# Nanobody design against an archaeal Lrp/AsnC family regulator

This site on an archaeal Lrp/AsnC family transcriptional regulator posed a problem of mixed chemistry. A nonpolar helical surface lay beside a loop and a strand with exposed backbone groups, and a lysine and a glutamate placed opposite charges side by side.

Target sequence: MVDKKSAEIDRSDIEEAMKSYYQDEPVKALIGLKVDTKYTDEIAKAVSLYENIVDVYLVTGDMDLLLKGYFENFKVLKDFLVKEVPKITGVKETKTMQVVTTFKEDGKVIDI

Starting nanobody sequence: DVQLVESGGGLVQPGGSLRLSCAASGDVDNILNMGWYRQAPGKQRELVATINTAGSALYADSVKGRFTISRDNAKNTVYLQMNSLRPEDTAVYYCNANAFVTIFISRDYWGQGTLVTVSS

A model of the two together, with the target as the first chain:
């Protein structure tokens, strides 16, 4: 057993926590969508109807829209990504980052 | 991973029809959407048609009313029915699928392409 300090995070520990522990824990995620540009506004409106989605941005870079969402647990996030998003007309590609630790948000430092 | 195998290309006269098929295998339950793109010599690859898991189809303006995309979910196969073909439809047609690699990442997969030649 490795005695790691709370400020140091091992990547394999994060994966294990996601698979075994976070099934019933709230999940924050950043979700990138690549979209057909003809449908950007319609897609933004569609995703904005989901209560889980708290922010929707049109961004520069590889993705077109960036969403921030809060999900009751990992299953709800999975269902959104796998069941709901693929039904939205014009969505081409997704990339999602589950937030493991929030260090600062809205200008406020958050203790871990 | 997803594997895509196209068929149905060939030589056809203007005004003729062809039906392209693309069979998907592998991690097919992870597919977000499927579609057809084409690339004429010296041109960029362009979207022809896509179809999502809800059966919603999108078409390039240049093919609307002439081409129809459809899918057979039991066979994990998409079809492109191409009617009223024109010389400008001459291109290599590529099947595409965008599929989840993990629930966090989706990526494009491509077939090898099938040549459609519409003689003028």
């Amino acid at each position: 057993m490795v005695d790691k300090k709370s400020a140091e995070i091992d990547r394999s520990d994060i994966e294990e926590a996601m698979k075994s522990y976070y099934q019933d824990e709230p999940v924050k995620a950043l979700i990138g969508l690549k979209v057909d540009t003809k449908y950007t506004d319609e897609i933004a409106k569609a995703v904005s109807l989901y209560e889980n989605i708290v922010d929707v941005y049109l961004v520069t870079g590889d993705m077109d829209l960036l969403l921030k969402g809060y999900f009751e647990n990992f299953k709800v996030l999975k269902d959104f990504l796998v069941k709901e998003v693929p039904k939205i007309t014009g969505v081409k590609e997704t990339k999602t980052m589950q937030v493991v630790t929030t260090f600062k948000e809205d200008g406020k430092v958050i203790d871990i | 991973d997803v594997q895509l195998v196209e068929s149905g290309g060939g030589l056809v006269q203007p005004g003729g029809s062809l039906r392209l098929s693309c069979a998907a295998s592998g991690d097919v339950d992870n597919i977000l959407n499927m579609g057809w793109y084409r690339q004429a010599p010296g041109k960029q690859r362009e979207l022809v048609a896509t179809i999502n898991t809800a059966g919603s189809a999108l078409y390039a303006d240049s093919v609307k009313g002439r081409f129809t995309i459809s899918r057979d979910n039991a066979k994990n196969t998409v079809y492109l029915q191409m009617n009223s073909l024109r010389p400008e439809d001459t291109a290599v047609y590529y099947c595409n699928a965008n599929a989840f690699v993990t629930i966090f990442i989706s990526r494009d997969y491509w077939g090898q392409g099938t040549l459609v030649t519409v003689s003028s």

Numbering is sequential along each chain and follows no antibody scheme. All structures and outcomes were computed by a prediction model, so real binding may differ.

At the start, the binder's CDR1 and CDR2 met the target from P86 to K92, while CDR3 paired with the strand at T94 and T96 and covered the helix around F74 and V82. Each trial was compared with the reference, meaning the best design up to that point.

## Trial 1: S56G

Under S56G, predicted binding to the target was worse. Binder S56, in CDR2, had formed a hydrogen bond with target T89. Glycine removes the hydroxyl and loosens the backbone, either of which may have mattered in this version of the loop, but the variant could not be placed reliably.

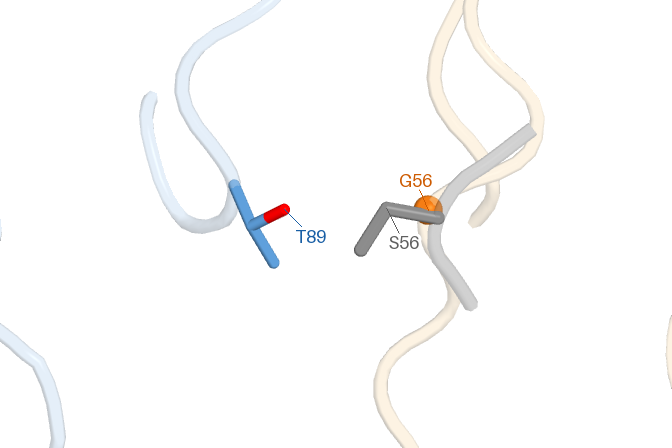
S56G near target T89, with the old side chain in gray, the new residue in orange and the target in blue. In every panel, a dashed line is a polar contact in that particular model; the description keeps to bonds found in a majority of the models.

## Trial 2: N52L

Predicted binding after N52L was far worse than that of the reference. Binder N52, in CDR2, had hydrogen-bonded to the backbone of target K87. Leucine is similar in size but its side chain cannot make that bond, a plausible cause that the uncertain model could not confirm.

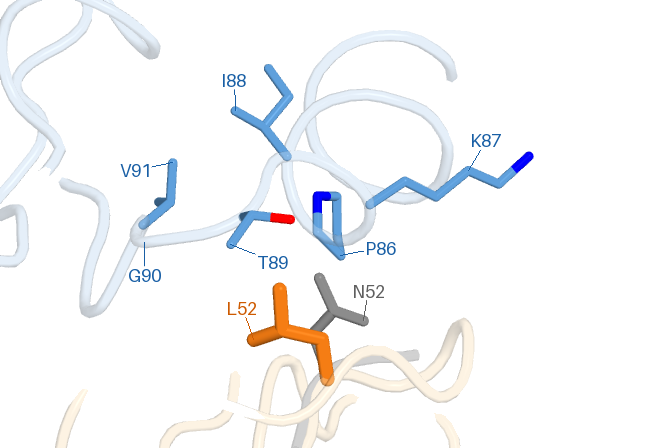
N52L laid onto the earlier design's pose, beside target P86 through V91.

## Trial 3: N52Y

As far as modelled binding went, N52Y was highly detrimental. No dependable binding geometry emerged. Tyrosine can donate a hydrogen bond, but its hydroxyl sits beyond a bulky ring and probably could not replace the short reach of asparagine to the target's K87 backbone.

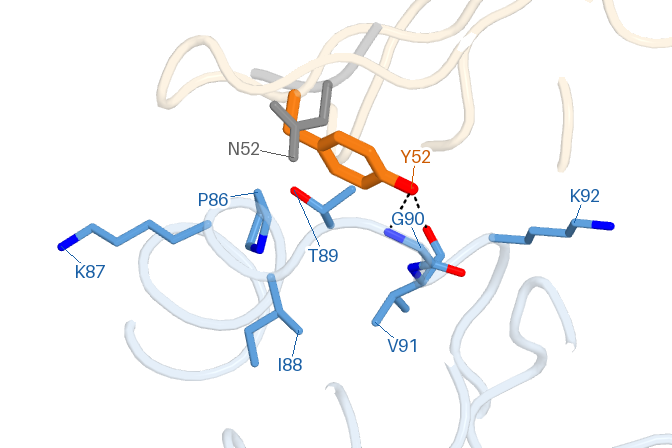
N52Y with target P86 through K92.

## Trial 4: N52S/T53V

N52S/T53V rendered the binder far less potent in predicted binding. The pair shortened the side chain bonded to target K87 and removed the hydroxyl from binder T53, which had only grazed target P86 and K87. The resulting complex was too uncertain to interpret, and neither substitution could be blamed alone.

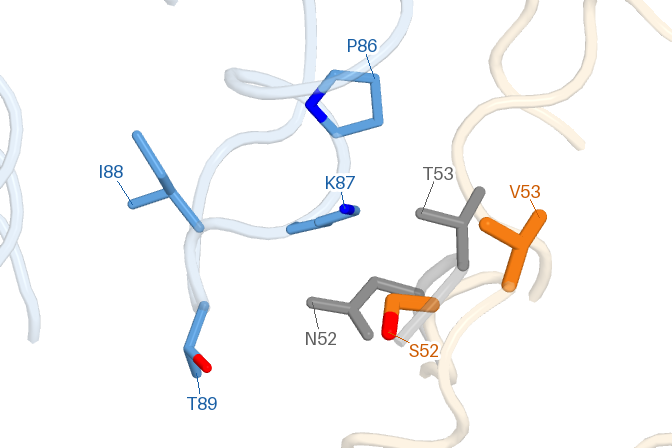
N52S/T53V laid onto the earlier design's pose, beside target P86 through T89.

## Trial 5: N33R

Carrying N33R, the binder was expected to attach much less firmly. Binder N33, in CDR1, had hydrogen-bonded to the backbone of target V91 and K92. Arginine may have been too long for that space, or unwelcome beside a lysine, although the model settled on no trustworthy arrangement.

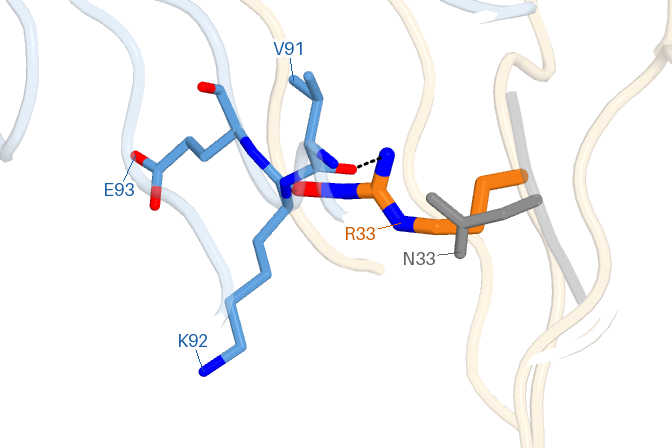
N33R with target V91, K92 and E93.

## Trial 6: N98R

Under N98R, computed binding was far worse, and the starting design remained the reference. Binder N98, in CDR3, had bonded to the backbone of target K92 and rested against E93. Arginine could in principle pair with that glutamate, but the variant had no reliable placement. Losing a compact backbone partner was a possible cause.

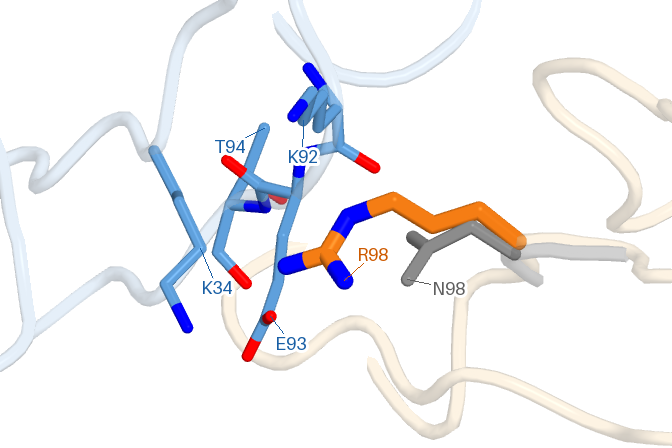
N98R laid onto the earlier design's pose, near target K34, K92, E93 and T94.

## Trial 7: T53V/D108E

Predicted binding after T53V/D108E was better than that of the reference, and both substitutions were carried forward. Binder D108, in CDR3, had sat near the like charge of target E93. The longer E108 still did, but it also formed a salt bridge with target K92, made a backbone hydrogen bond to E93 and lay against both. Binder V53 only brushed target P86.

Elsewhere, binder L47 gained contact with target Y39, binder F104 with target L81, and binder N98 with the target's V91 backbone. Binder N33 lost its original backbone bonds, and binder A54 left target K87. Glutamate's extra reach was an appealing explanation, but it was not tested alone.

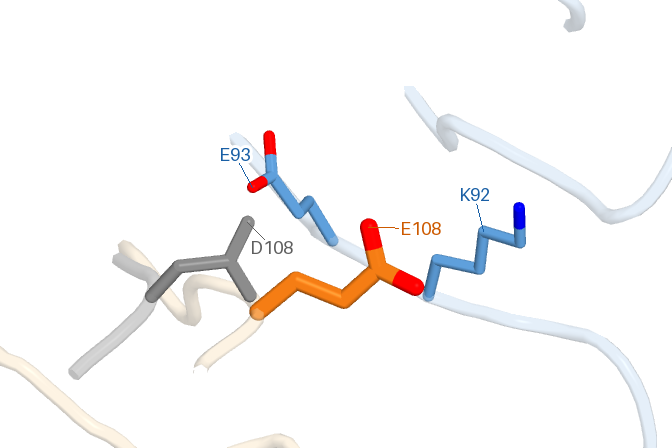
D108E with target K92 and E93.

## Trial 8: Y59K/F104D

For predicted binding, Y59K/F104D was detrimental. Binder position 59, in CDR2, scarcely reached target Y39 before or after. In CDR3, D104 kept the backbone pairing with target T96 but lost the contacts that phenylalanine had made with target F74 and L81. Putting a charge by that nonpolar patch probably hurt, though a contribution from Y59K could not be excluded.

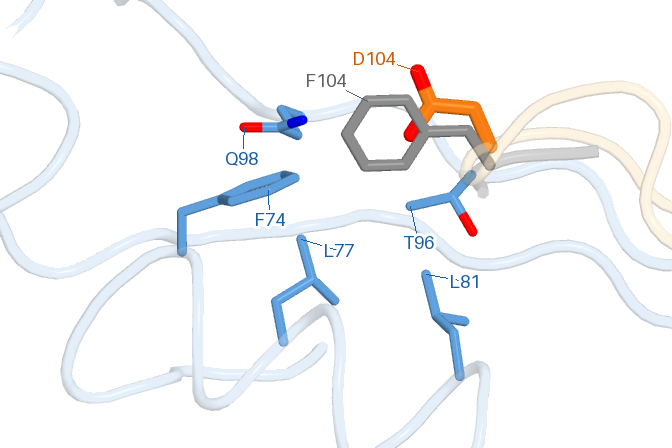
F104D with target F74, L77, L81, T96 and Q98.

## Trial 9: L32N

L32N rendered the binder more potent in modelled binding and joined the reference. Both leucine and asparagine at this CDR1 position leaned on target P86, and the only other change was the loss of the bond from binder N98 to the target's V91 backbone. The contacts did not explain the gain.

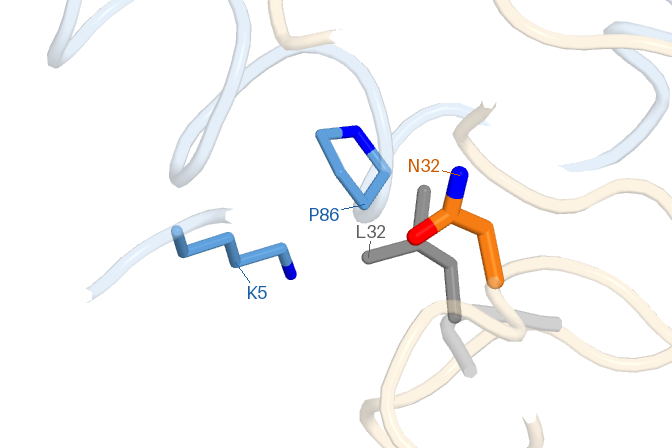
L32N with target K5 and P86.

## Trial 10: N52S/S56G/L58I

Carrying N52S/S56G/L58I, the binder was predicted to attach more firmly, and all three CDR2 substitutions were kept. Binder S52 preserved the bond to the target's K87 backbone and nestled against T89, to which asparagine had been hydrogen-bonded. Binder S56 had by now little contact with T89, whereas G56 bonded to it through its backbone. Binder I58 covered target Y39 and T89 as leucine had, and binder V53 and A54 settled against K87.

Smaller residues may have let the loop sit closer. S56G alone and N52S with T53V had both harmed the starting design, so their effects appeared to depend on the surrounding sequence.

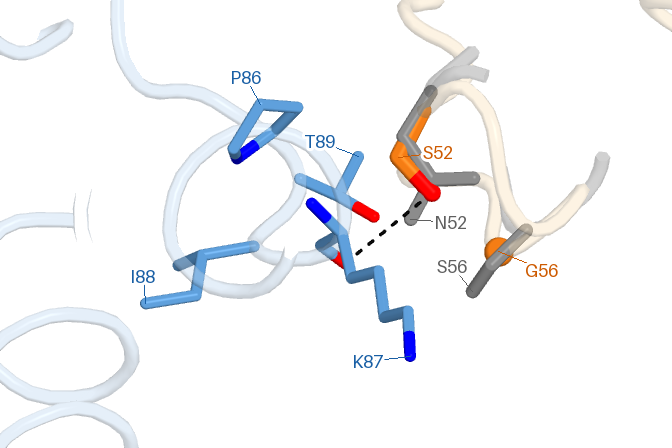
N52S/S56G with target P86 through T89.

## Trial 11: R107E

Under R107E, predicted binding was essentially unaffected, and the reference stood. Binder position 107, in CDR3, only skirted target K92 and E93 with either charge, which probably explained the tolerance. Binder N33 gained contact with target T89, while binder E108 lost its backbone bond to target E93.

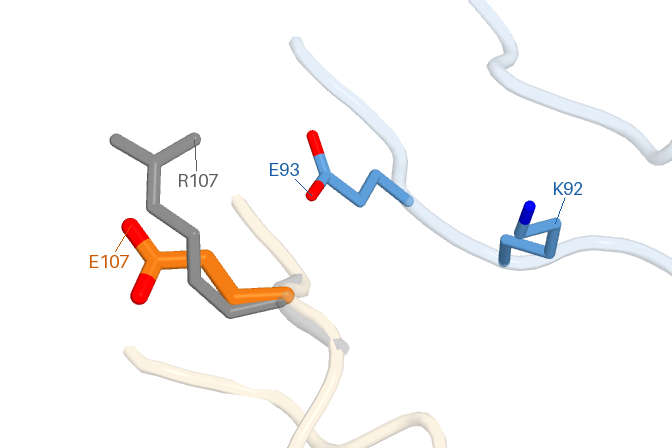
R107E with target K92 and E93.

## Trial 12: N33I/T50P

Computed binding after N33I/T50P was far worse than that of the reference. There, binder N33 bonded to the backbone of target I88 and G90, while binder T50, in CDR2, lay at the fringe of target T89 and G90. Isoleucine cannot make those side-chain bonds, and proline may have distorted the binder's strand. With no credible pose, the effects could not be separated.

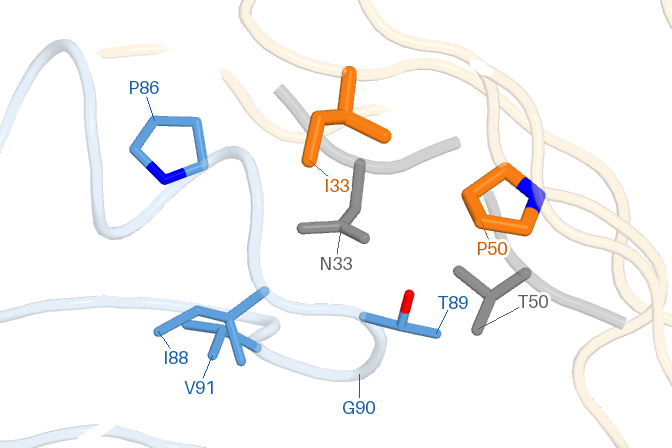
N33I/T50P with target P86 and I88 through V91.

## Trial 13: Y59E

As far as predicted binding went, Y59E was roughly neutral and was not retained. The backbone of binder Y59 had hydrogen-bonded to target Y39, whereas E59 made only marginal contact. That bond apparently contributed little.

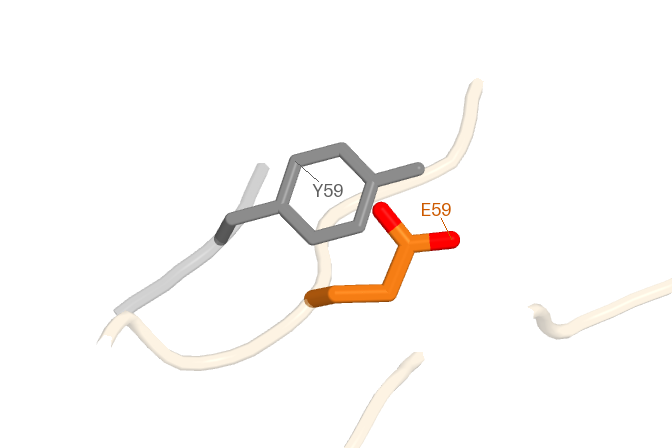
Y59E, with no target residue close enough to be drawn.

## Trial 14: I105L

I105L left the binder about as potent in modelled binding, and the reference was unchanged. Binder I105, in CDR3, had hardly met target T94, while leucine lay against target K95. This added contact brought no evident benefit.

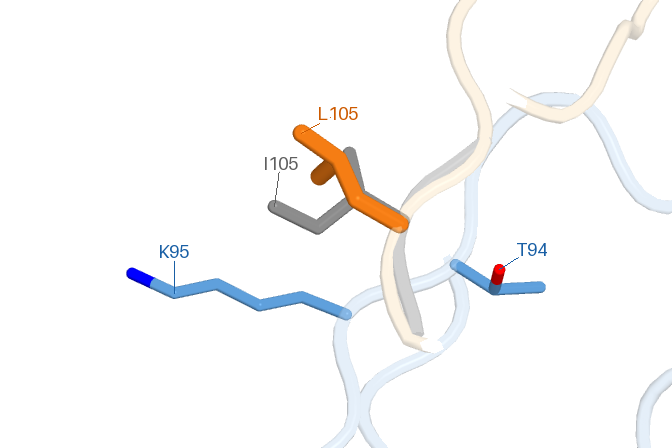
I105L with target T94 and K95.

## Trial 15: I105T/R107E

Carrying I105T/R107E, the binder was expected to attach about as firmly, and the pair was not kept. Binder T105 stayed peripheral to target T94 and K95, as did binder E107 to target K92 and E93. The shifts elsewhere matched those under R107E alone, and neither side chain seemed important to the interface.

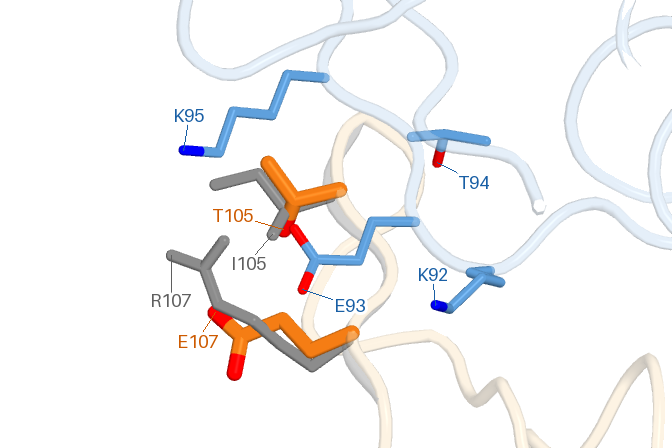
I105T/R107E near target K92 through K95, with the old binder laid onto the new pose.

## Trial 16: N32L/S52N

Under N32L/S52N, predicted binding was far worse. Restoring these starting residues did not restore their starting contacts: binder L32 only skimmed target P86, and binder N52 found no consistent partner. Binder V53 came away from target P86 and K87, and binder N33 exchanged its bond to the target's I88 backbone for one to P86. The remodelled CDR2 may no longer have suited asparagine, although the pair also undid the favorable L32N.

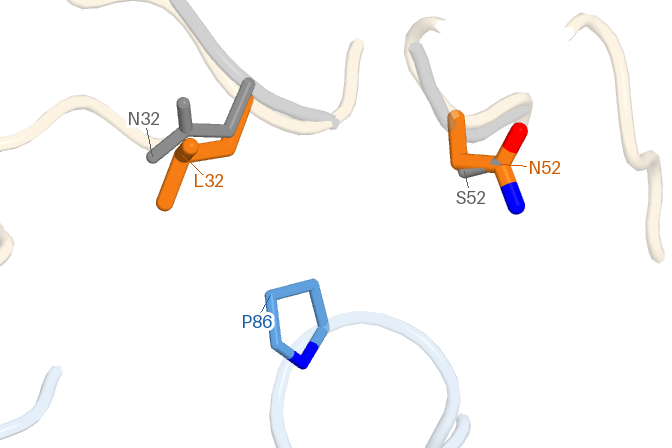
N32L/S52N near target P86, with the old binder laid onto the new pose.

## Trial 17: F100I

Predicted binding after F100I was on par with that of the reference, which was retained. Binder F100, in CDR3, had covered target V82 and P86. Isoleucine held only V82, while binder N33 gained contact with target T89. A smaller nonpolar side chain seemed sufficient here.

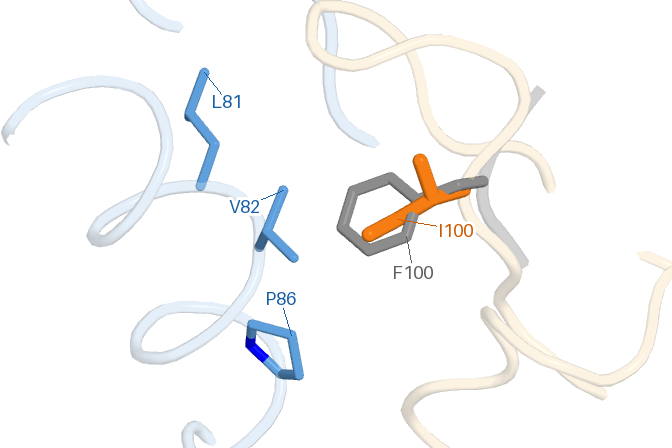
F100I with target L81, V82 and P86.

## The final design: L32N/N52S/T53V/S56G/L58I/D108E

The best design came from trial 10. Its predicted binding was far better than that of the start, and its interface was modelled with moderate confidence.

Final sequence: DVQLVESGGGLVQPGGSLRLSCAASGDVDNINNMGWYRQAPGKQRELVATISVAGGAIYADSVKGRFTISRDNAKNTVYLQMNSLRPEDTAVYYCNANAFVTIFISREYWGQGTLVTVSS

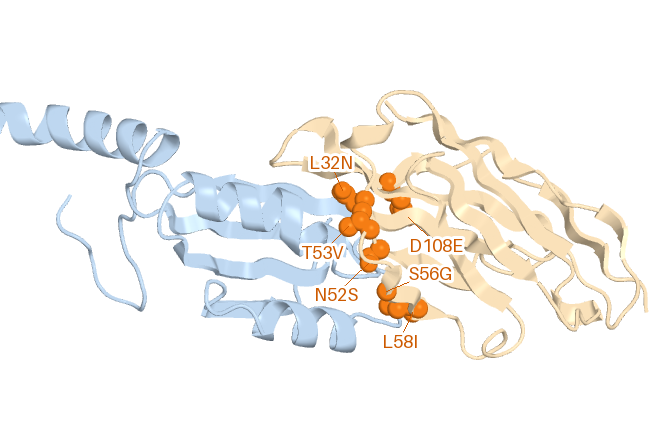
The final complex, with the target in pale blue, the binder in pale orange and side chains that differ from the start as orange spheres.

## What this target wants from a binder

The predictions favored compact polar side chains facing the target's backbone: binder N33 at target I88 and G90, binder S52 at target K87, and binder N98 at target K92. They also preferred asparagine to leucine at binder position 32, for unclear reasons. Around target T89, binder S52, G56 and I58 were favored as a set, in a design already carrying N32, V53 and E108.

In CDR3, the favored design paired the backbones of F104 and S106 with target T96 and T94, and laid nonpolar F100, I103 and F104 over target F74, L81 and V82. Glutamate at binder position 108 reached target K92. Binder positions 59, 100, 105 and 107 tolerated some variation without gain.

The predictions argued against arginine at binder positions 33 and 98, and leucine or tyrosine at 52. From paired substitutions only, they also cautioned against isoleucine at 33, proline at 50 and aspartate at 104. CDR2 substitutions were best judged together, since the same residue appeared in both poorer and better designs.